# An antibody Fv against an SMP-30/gluconolactonase/LRE domain protein

The starting design is an antibody Fv that lays its heavy-chain loops across the strands of an SMP-30/gluconolactonase/LRE domain-containing protein from Cyanophyceae, while its light chain meets the neighboring loops. Nothing here is measured in a lab: structures and outcomes alike are computed.

Target sequence: MKVDTQGNVYSTGPGGVWIFSPEGKLIDKIAVPEVATNLAWGDQNNQTLYVTANTSVYRIRLQIPGLVSY

Starting design: VH: EVQLVESGGDLVKPGGSLKLSCAASRFPVSIFSMSWVRQTPDKRLEWVATILSDGNEKYYPDSVKGRFTISRDNAKNTLYLQMSSLRSEDTAMYYCARSFLRVLDYWGQGTSVTVSS VL: DVVMTQTPLSLPVSLGDQASISCRSSQSLLFSKSITLLHWYLQKPGQSPKVLMYKASNRASGVSDRFSGSGSGTDFTLKISRVEAEDLGVYFCSQSVDEPWTFGAGTKLELK

Predicted complex (target, then binder):
Amino acid sequence: MKVDTQGNVYSTGPGGVWIFSPEGKLIDKIAVPEVATNLAWGDQNNQTLYVTANTSVYRIRLQIPGLVSY
Amino acid sequence: EVQLVESGGDLVKPGGSLKLSCAASRFPVSIFSMSWVRQTPDKRLEWVATILSDGNEKYYPDSVKGRFTISRDNAKNTLYLQMSSLRSEDTAMYYCARSFLRVLDYWGQGTSVTVSS
Amino acid sequence: DVVMTQTPLSLPVSLGDQASISCRSSQSLLFSKSITLLHWYLQKPGQSPKVLMYKASNRASGVSDRFSGSGSGTDFTLKISRVEAEDLGVYFCSQSVDEPWTFGAGTKLELK
């Protein structure tokens, strides 16, 4: 579970990444065909979301950058 | 870089059908919600379809419901808009767009559809 | 449907001017206590729309800090502190709280 600079909560699990408001309301879901295990922002200006899954790493370029607070 | 490239726009008579395509680069179309948005000749923007990230649910405004179908082909990494029973008010530039956090964060360049006698 | 009303529809400016664009919604755009789903898109001449601001006050990647957004509930404002040539085009506000997602009619920022 990770939090971006806007307070959104990213929860990894079966079928992808669920994204919730700080109050717990579902905003969006990124569908991944495997069990998602972890995520991180990377690359210049944190514009790339990396999602690890059982057999793969997904790289996703975003226009809405995030920072993860662990 | 993420790119979205629409194609298939044409001149069509009223009552006709047309299928638009949107080829995506640098991300799989299956992992995001994807949308079609049109810009009418008066330059107004109108949302016309969304397919959710898991591919199970599709949404349309009343103006196109029952006439338009959004779909995607994950093997070709391509989004589609099947349009039928076309009317003159469907004349527009059709954009595909990617949705993240309910924001349309990448848009294609558009494909032009003209419905005229 | 949520009606989005922009004013003005045309905004003539000189380079270096401050510009302000208003957007009003017919319903509150609060999605949750901390999230307002009001966005701004810029369509430069001959181009497709591109995200400029999201969630009222947040700049999209690569957007100059000359842009700022404010407002809550139903009343929103986009400001440009010093207009540059690259800022010219049509600005659309949009809501994504309720379907159908809707757009304002646009504000054309243009040189006098």

H: and L: mark the binder's heavy and light chains, each numbered sequentially; unprefixed residues are the target's. CDR-H1 and CDR-H3 cover a hydrophobic patch including I19, I27, I30, I60 and L62. CDR-L1 meets E23 and K25, and CDR-L2 lies by Q6 and Q63. Each design is built on and compared with the baseline, the best so far.

## Design 1

What would you anticipate from H:F100M with L:S34N? A predicted decline, so the baseline stays.

In CDR-H3, H:F100 rests against I19, I30, L62 and I64, while L:S34 in CDR-L1 hydrogen-bonds to E23. The variant has no reliable pose. Flexible methionine may fill the patch less well than a ring, but this pair cannot separate the replacements.

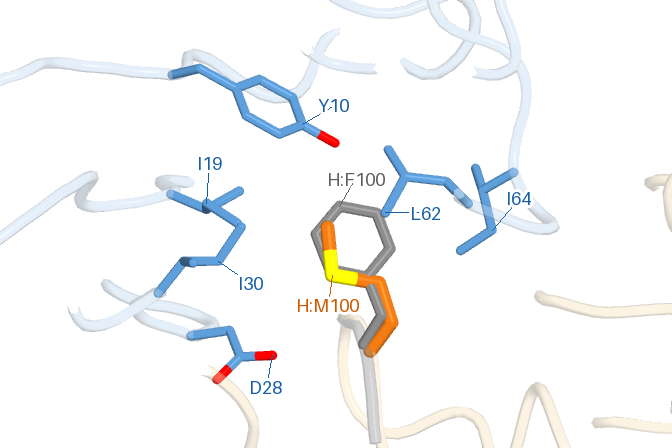
H:F100M near I19, I30, L62 and I64, with the old side chain gray, the new one orange and target residues blue. Dashes in these pictures mark polar contacts in a single prediction; the discussion ignores those that don't recur across predictions.

## Design 2

Is L:Y54R with L:A60L bad news for binding? No, predicted binding rises, and both replacements enter the baseline.

Framework residue L:Y54 lies against I64. Arginine keeps that contact and adds a hydrogen bond to Q63, whereas L:L60 in CDR-L2 only grazes Q63, as alanine did. Elsewhere, H:D54 gains a salt bridge with K29, and H:F100 and H:V103 leave I64. The new polar contacts may outweigh the lost packing, though neither replacement is isolated.

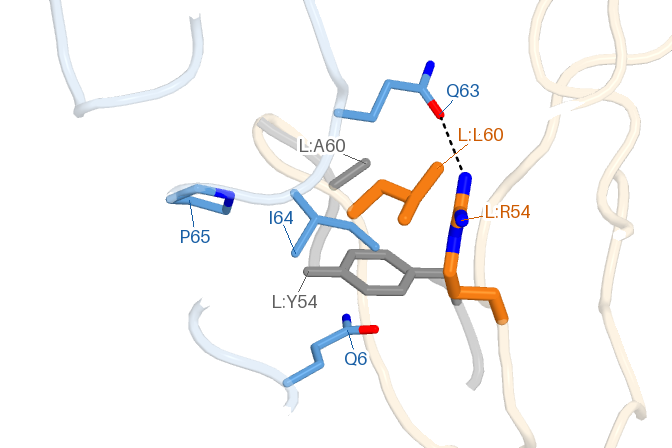
L:Y54R and L:A60L beside Q6, Q63, I64 and P65.

## Design 3

Does a variant with H:N56D and L:R54Y bind more or less avidly than the baseline? Less avidly, by prediction, so it is dropped.

H:56, in CDR-H2, makes no lasting contact either way. The restored tyrosine packs against Q6 and I64 but lacks arginine's hydrogen bond to Q63. That loss is a plausible cause, although the added negative charge could contribute.

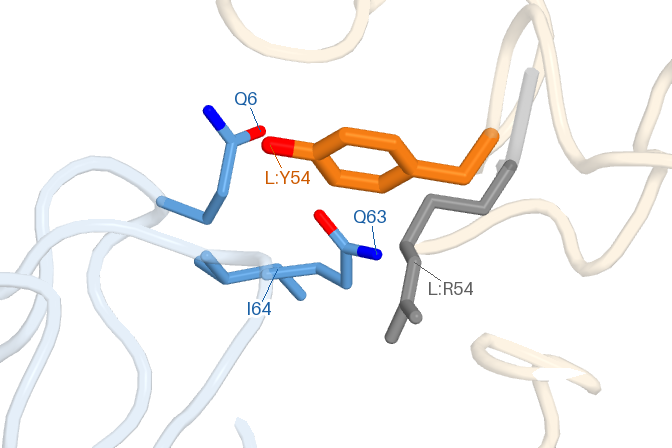
L:R54Y with Q6, Q63 and I64.

## Design 4

Should H:S99Y leave binding intact or change it? Predicted binding stays intact, and the baseline stands.

Serine and tyrosine both merely brush D28 from this CDR-H3 position, so the added ring seems to find nothing to grip.

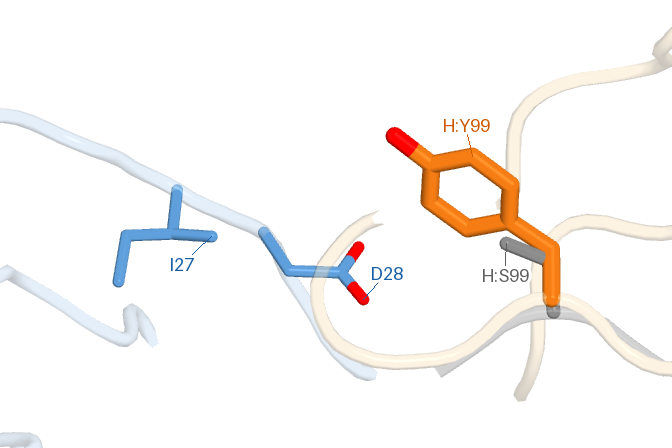
H:S99Y near I27 and D28.

## Design 5

Does L:S34T improve binding, or is it a liability? Neither, in the prediction, and serine stays.

Threonine preserves both the backbone and side-chain hydrogen bonds to E23. It also packs against that residue, without evident benefit.

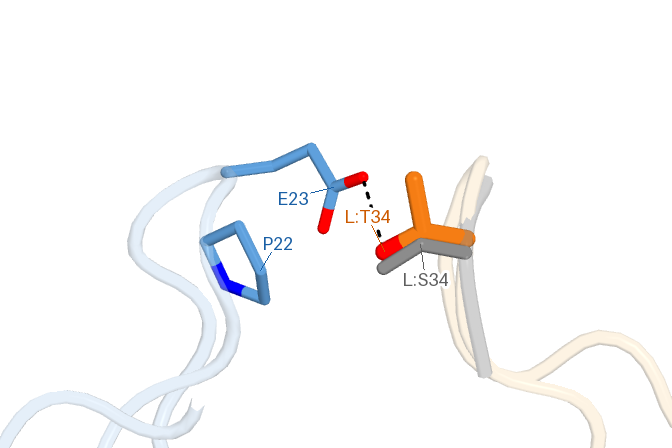
L:S34T beside P22 and E23.

## Design 6

With L:S61P, is predicted binding tightened or loosened? Seemingly neither, so the baseline is unchanged.

This CDR-L2 serine hydrogen-bonds to Q47. Proline has no hydroxyl and leans on P65 instead. The two contacts may offset each other, or both may matter little.

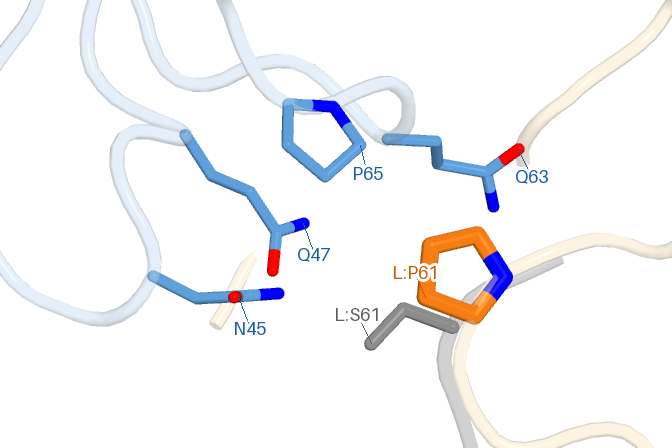
L:S61P among Q47, Q63 and P65.

## Design 7

What outcome would you expect from H:Y106H? Essentially no change in predicted binding, and tyrosine remains.

At the end of CDR-H3, tyrosine packs against Q63, which the smaller histidine hardly reaches. That packing apparently contributes little.

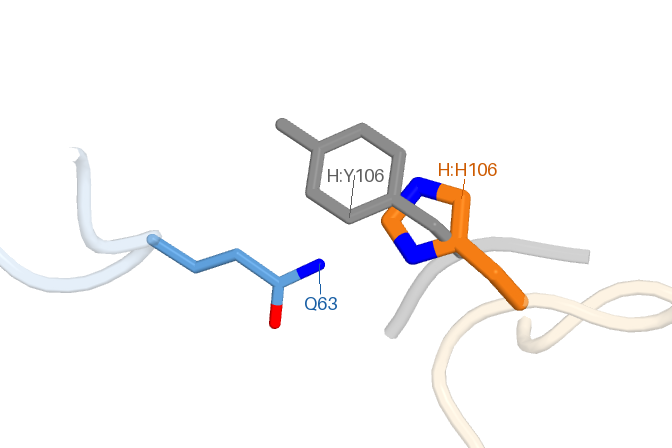
H:Y106H next to Q63.

## Design 8

Does L:S32N spell trouble for binding? Yes, predicted binding suffers, and the replacement is discarded.

This CDR-L1 serine hydrogen-bonds to E23; asparagine only skims K25. L:F31 also loses its backbone hydrogen bond and packing with K25, and H:L101 leaves I27. A few contacts form elsewhere, but the small hydroxyl seems better at holding this loop in place.

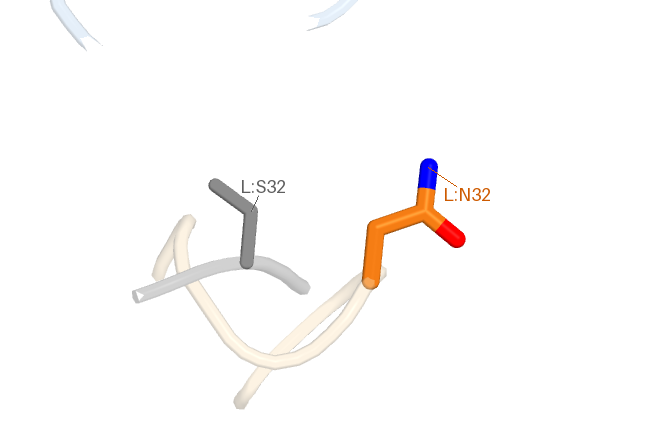
L:S32N, with the old binder laid onto the new pose and no target residue close enough to draw.

## Design 9

Would H:I31S with L:S34N bind less or more avidly? About equally, as modelled, so neither is kept.

In CDR-H1, H:S31 gives up isoleucine's packing on A31 and I60, but retains the backbone pairing with A31 and adds another hydrogen bond to that backbone. H:L101 loses contact with I27. L:N34 keeps both bonds to E23, which suggests that H:F100M was the main problem in design 1.

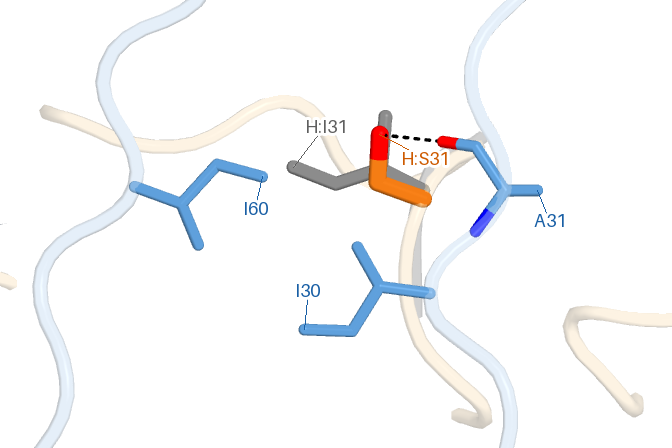
H:I31S with I30, A31 and I60.

## Design 10

Should you expect H:R102E to preserve binding or change it? Change it, much for the worse in the prediction, so arginine stays.

This CDR-H3 arginine packs against I27 and hydrogen-bonds to its backbone. With glutamate, no dependable pose emerges. Its shorter side chain cannot donate that bond, and its charge may be repelled by nearby D28.

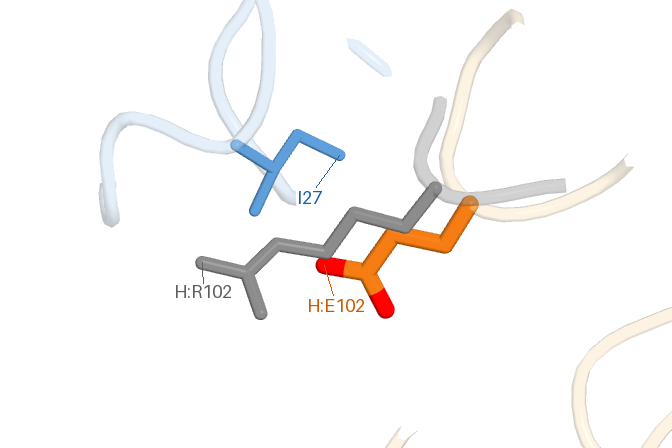
H:R102E beside I27.

## Design 11

Is L:K33S an improvement or a liability? Neither; it is predicted to be neutral and is not adopted.

Lysine in CDR-L1 lies against E23, whereas serine hydrogen-bonds to it. A positive charge seems unnecessary here, despite the acidic partner.

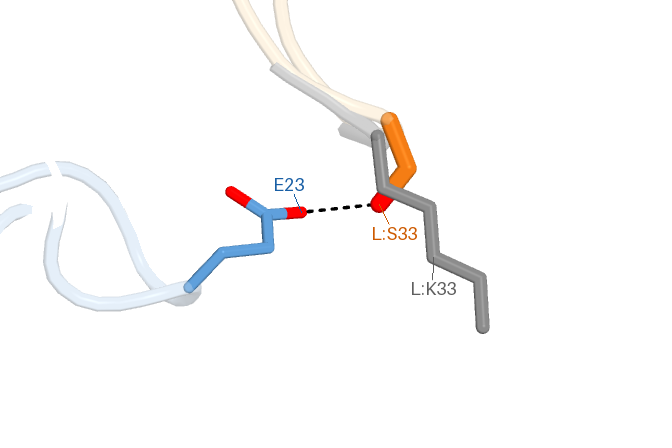
L:K33S next to E23.

## Design 12

Does L:F31R tighten or loosen predicted binding? It loosens it, by the look of it, and the baseline holds.

In CDR-L1, phenylalanine packs against K25 and I27 while its backbone hydrogen-bonds to K25. Arginine makes none of these contacts and scarcely reaches E23. The heavy chain gains contacts with L26 and D28 but loses its backbone pairing with A31. The ring probably helps seat the whole Fv, a job poorly suited to a flexible cation beside K25.

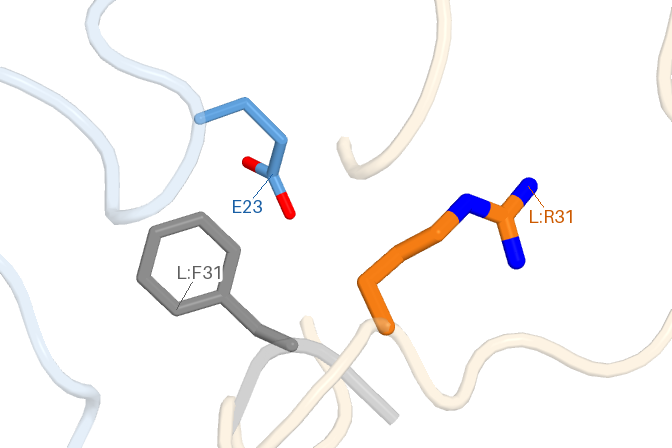
L:F31R near E23, with the old binder laid onto the new pose.

## Design 13

If you tried H:D105E, what would you anticipate? A large predicted improvement, and it joins the baseline.

Both residues hydrogen-bond to Q63 through their CDR-H3 backbone. Glutamate also packs against Q63, and L:R54 gains contact with Q6. The extra methylene plausibly gives a closer fit at the same charge, though these modest changes hardly explain so large a gain.

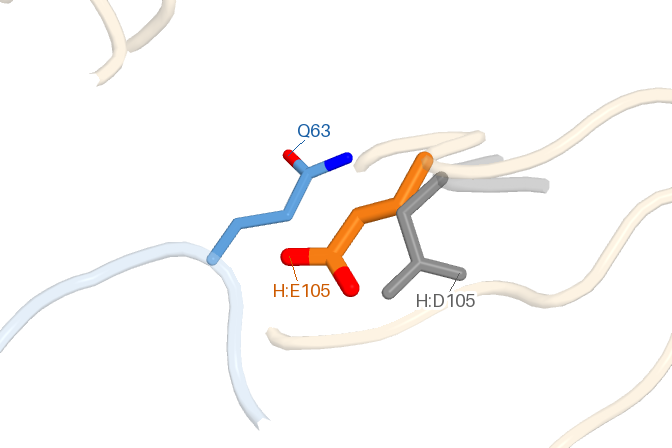
H:D105E beside Q63.

## Design 14

Is L:R54Y with L:L60I bad news? Yes, predicted binding falls sharply, and both are rejected.

Tyrosine keeps the I64 contact but loses arginine's hydrogen bond to Q63 and its packing on Q6. L:I60 now packs against Q63, and CDR-H3 gains some contacts, but L:S34 loses both bonds to E23 and H:F100 leaves Y10. Together with designs 2 and 3, this points toward arginine at L:54, although it never changes alone.

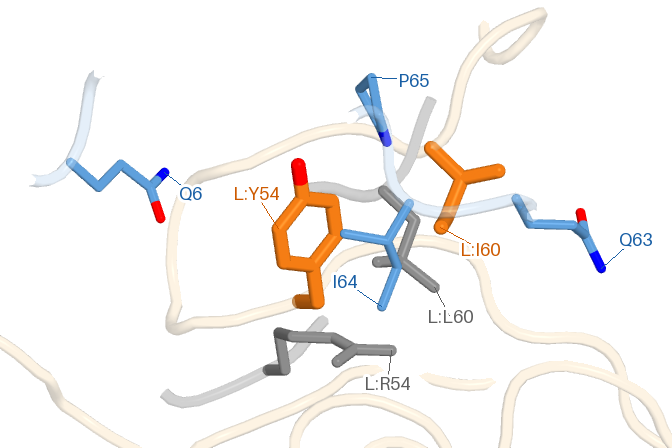
L:R54Y and L:L60I with Q6, Q63, I64 and P65.

## Design 15

Does the H:R102V variant bind less or more avidly than the baseline? Far less avidly, by prediction, so it is set aside.

Arginine lies along I27, whereas short, branched valine makes only glancing contact with I27 and D28. Since uncharged valine also does badly, repulsion cannot be the whole story at this position. Arginine's reach, perhaps with its positive charge, seems to matter.

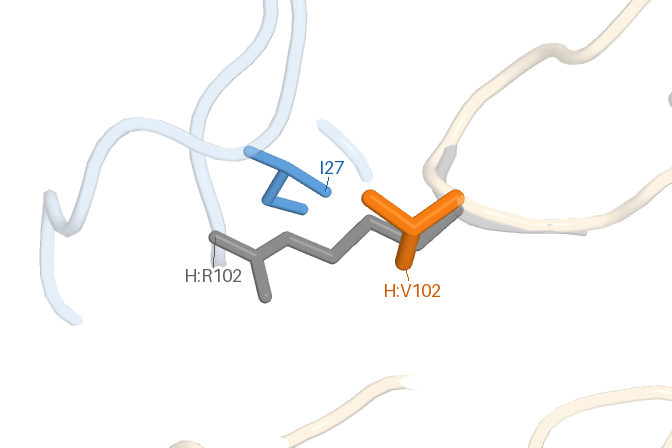
H:R102V near I27.

## Design 16

Will H:F32I with L:F31Y leave binding intact? No, predicted binding becomes much worse, and neither is carried forward.

In CDR-H1, H:I32 keeps phenylalanine's contacts with I30 and I60 but misses L62. The pose shifts: L:Y31 sits against Q6, N8, S21 and P22, hydrogen-bonding to N8, and the contacts with K25 and I27 vanish. L:S32 also loses E23. The smaller H:32 side chain, the new hydroxyl or both could be responsible.

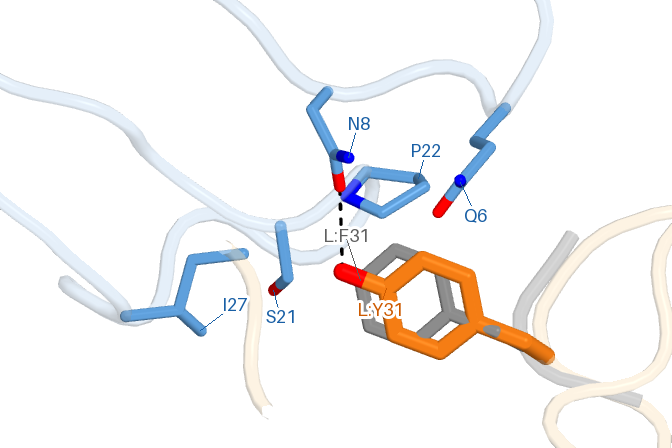
L:F31Y among Q6, N8, S21, P22 and I27, with the old binder laid onto the new pose.

## Design 17

Do L:T36I and L:K55N together improve binding, or are they a liability? They improve predicted binding, and both are kept.

L:36, in CDR-L1, has no persistent target contact before or after. In CDR-L2, asparagine gives up lysine's packing on Q6 and its hydrogen bond to that backbone. L:R54 also leaves Q6, while L:I35 gains P22. These contacts do not explain the gain, and neither replacement can be credited alone.

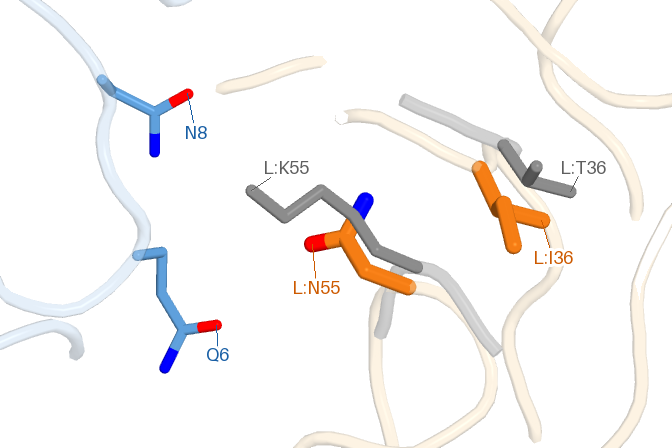
L:K55N and L:T36I, shown with Q6 and N8.

## What this target wants

Design 17 is the overall best, carrying H:D105E, L:T36I, L:Y54R, L:K55N and L:A60L. Its interface is confidently modelled, and its predicted binding is far better than the start's.

Final design: VH: EVQLVESGGDLVKPGGSLKLSCAASRFPVSIFSMSWVRQTPDKRLEWVATILSDGNEKYYPDSVKGRFTISRDNAKNTLYLQMSSLRSEDTAMYYCARSFLRVLEYWGQGTSVTVSS VL: DVVMTQTPLSLPVSLGDQASISCRSSQSLLFSKSIILLHWYLQKPGQSPKVLMRNASNRLSGVSDRFSGSGSGTDFTLKISRVEAEDLGVYFCSQSVDEPWTFGAGTKLELK

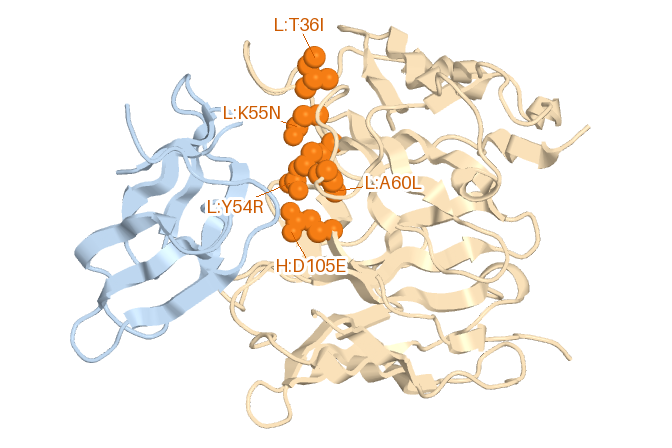
The final complex, with the target pale blue, the binder pale orange and side chains that differ from the start as orange spheres.

The predictions favor hydrophobic cover for the target's strands: H:F100 over Y10, I19, I30 and L62, H:F32 over I30, I60 and L62, and L:F31 along K25 to I27. The case for the first two rings rests on paired replacements. I27 also appears to want the long arginine at H:102.

Around that core, they favor serine at L:32 and a hydrogen-bond donor at L:34 for E23, with glutamate at H:105 and probably arginine at L:54 for Q63. H:31, H:99, H:106, L:33 and L:61 tolerate the replacements tried.

The changes to avoid, as predicted, are glutamate or valine at H:102, asparagine at L:32, arginine at L:31 and, less certainly, tyrosine at L:54 or any replacement of the three phenylalanines.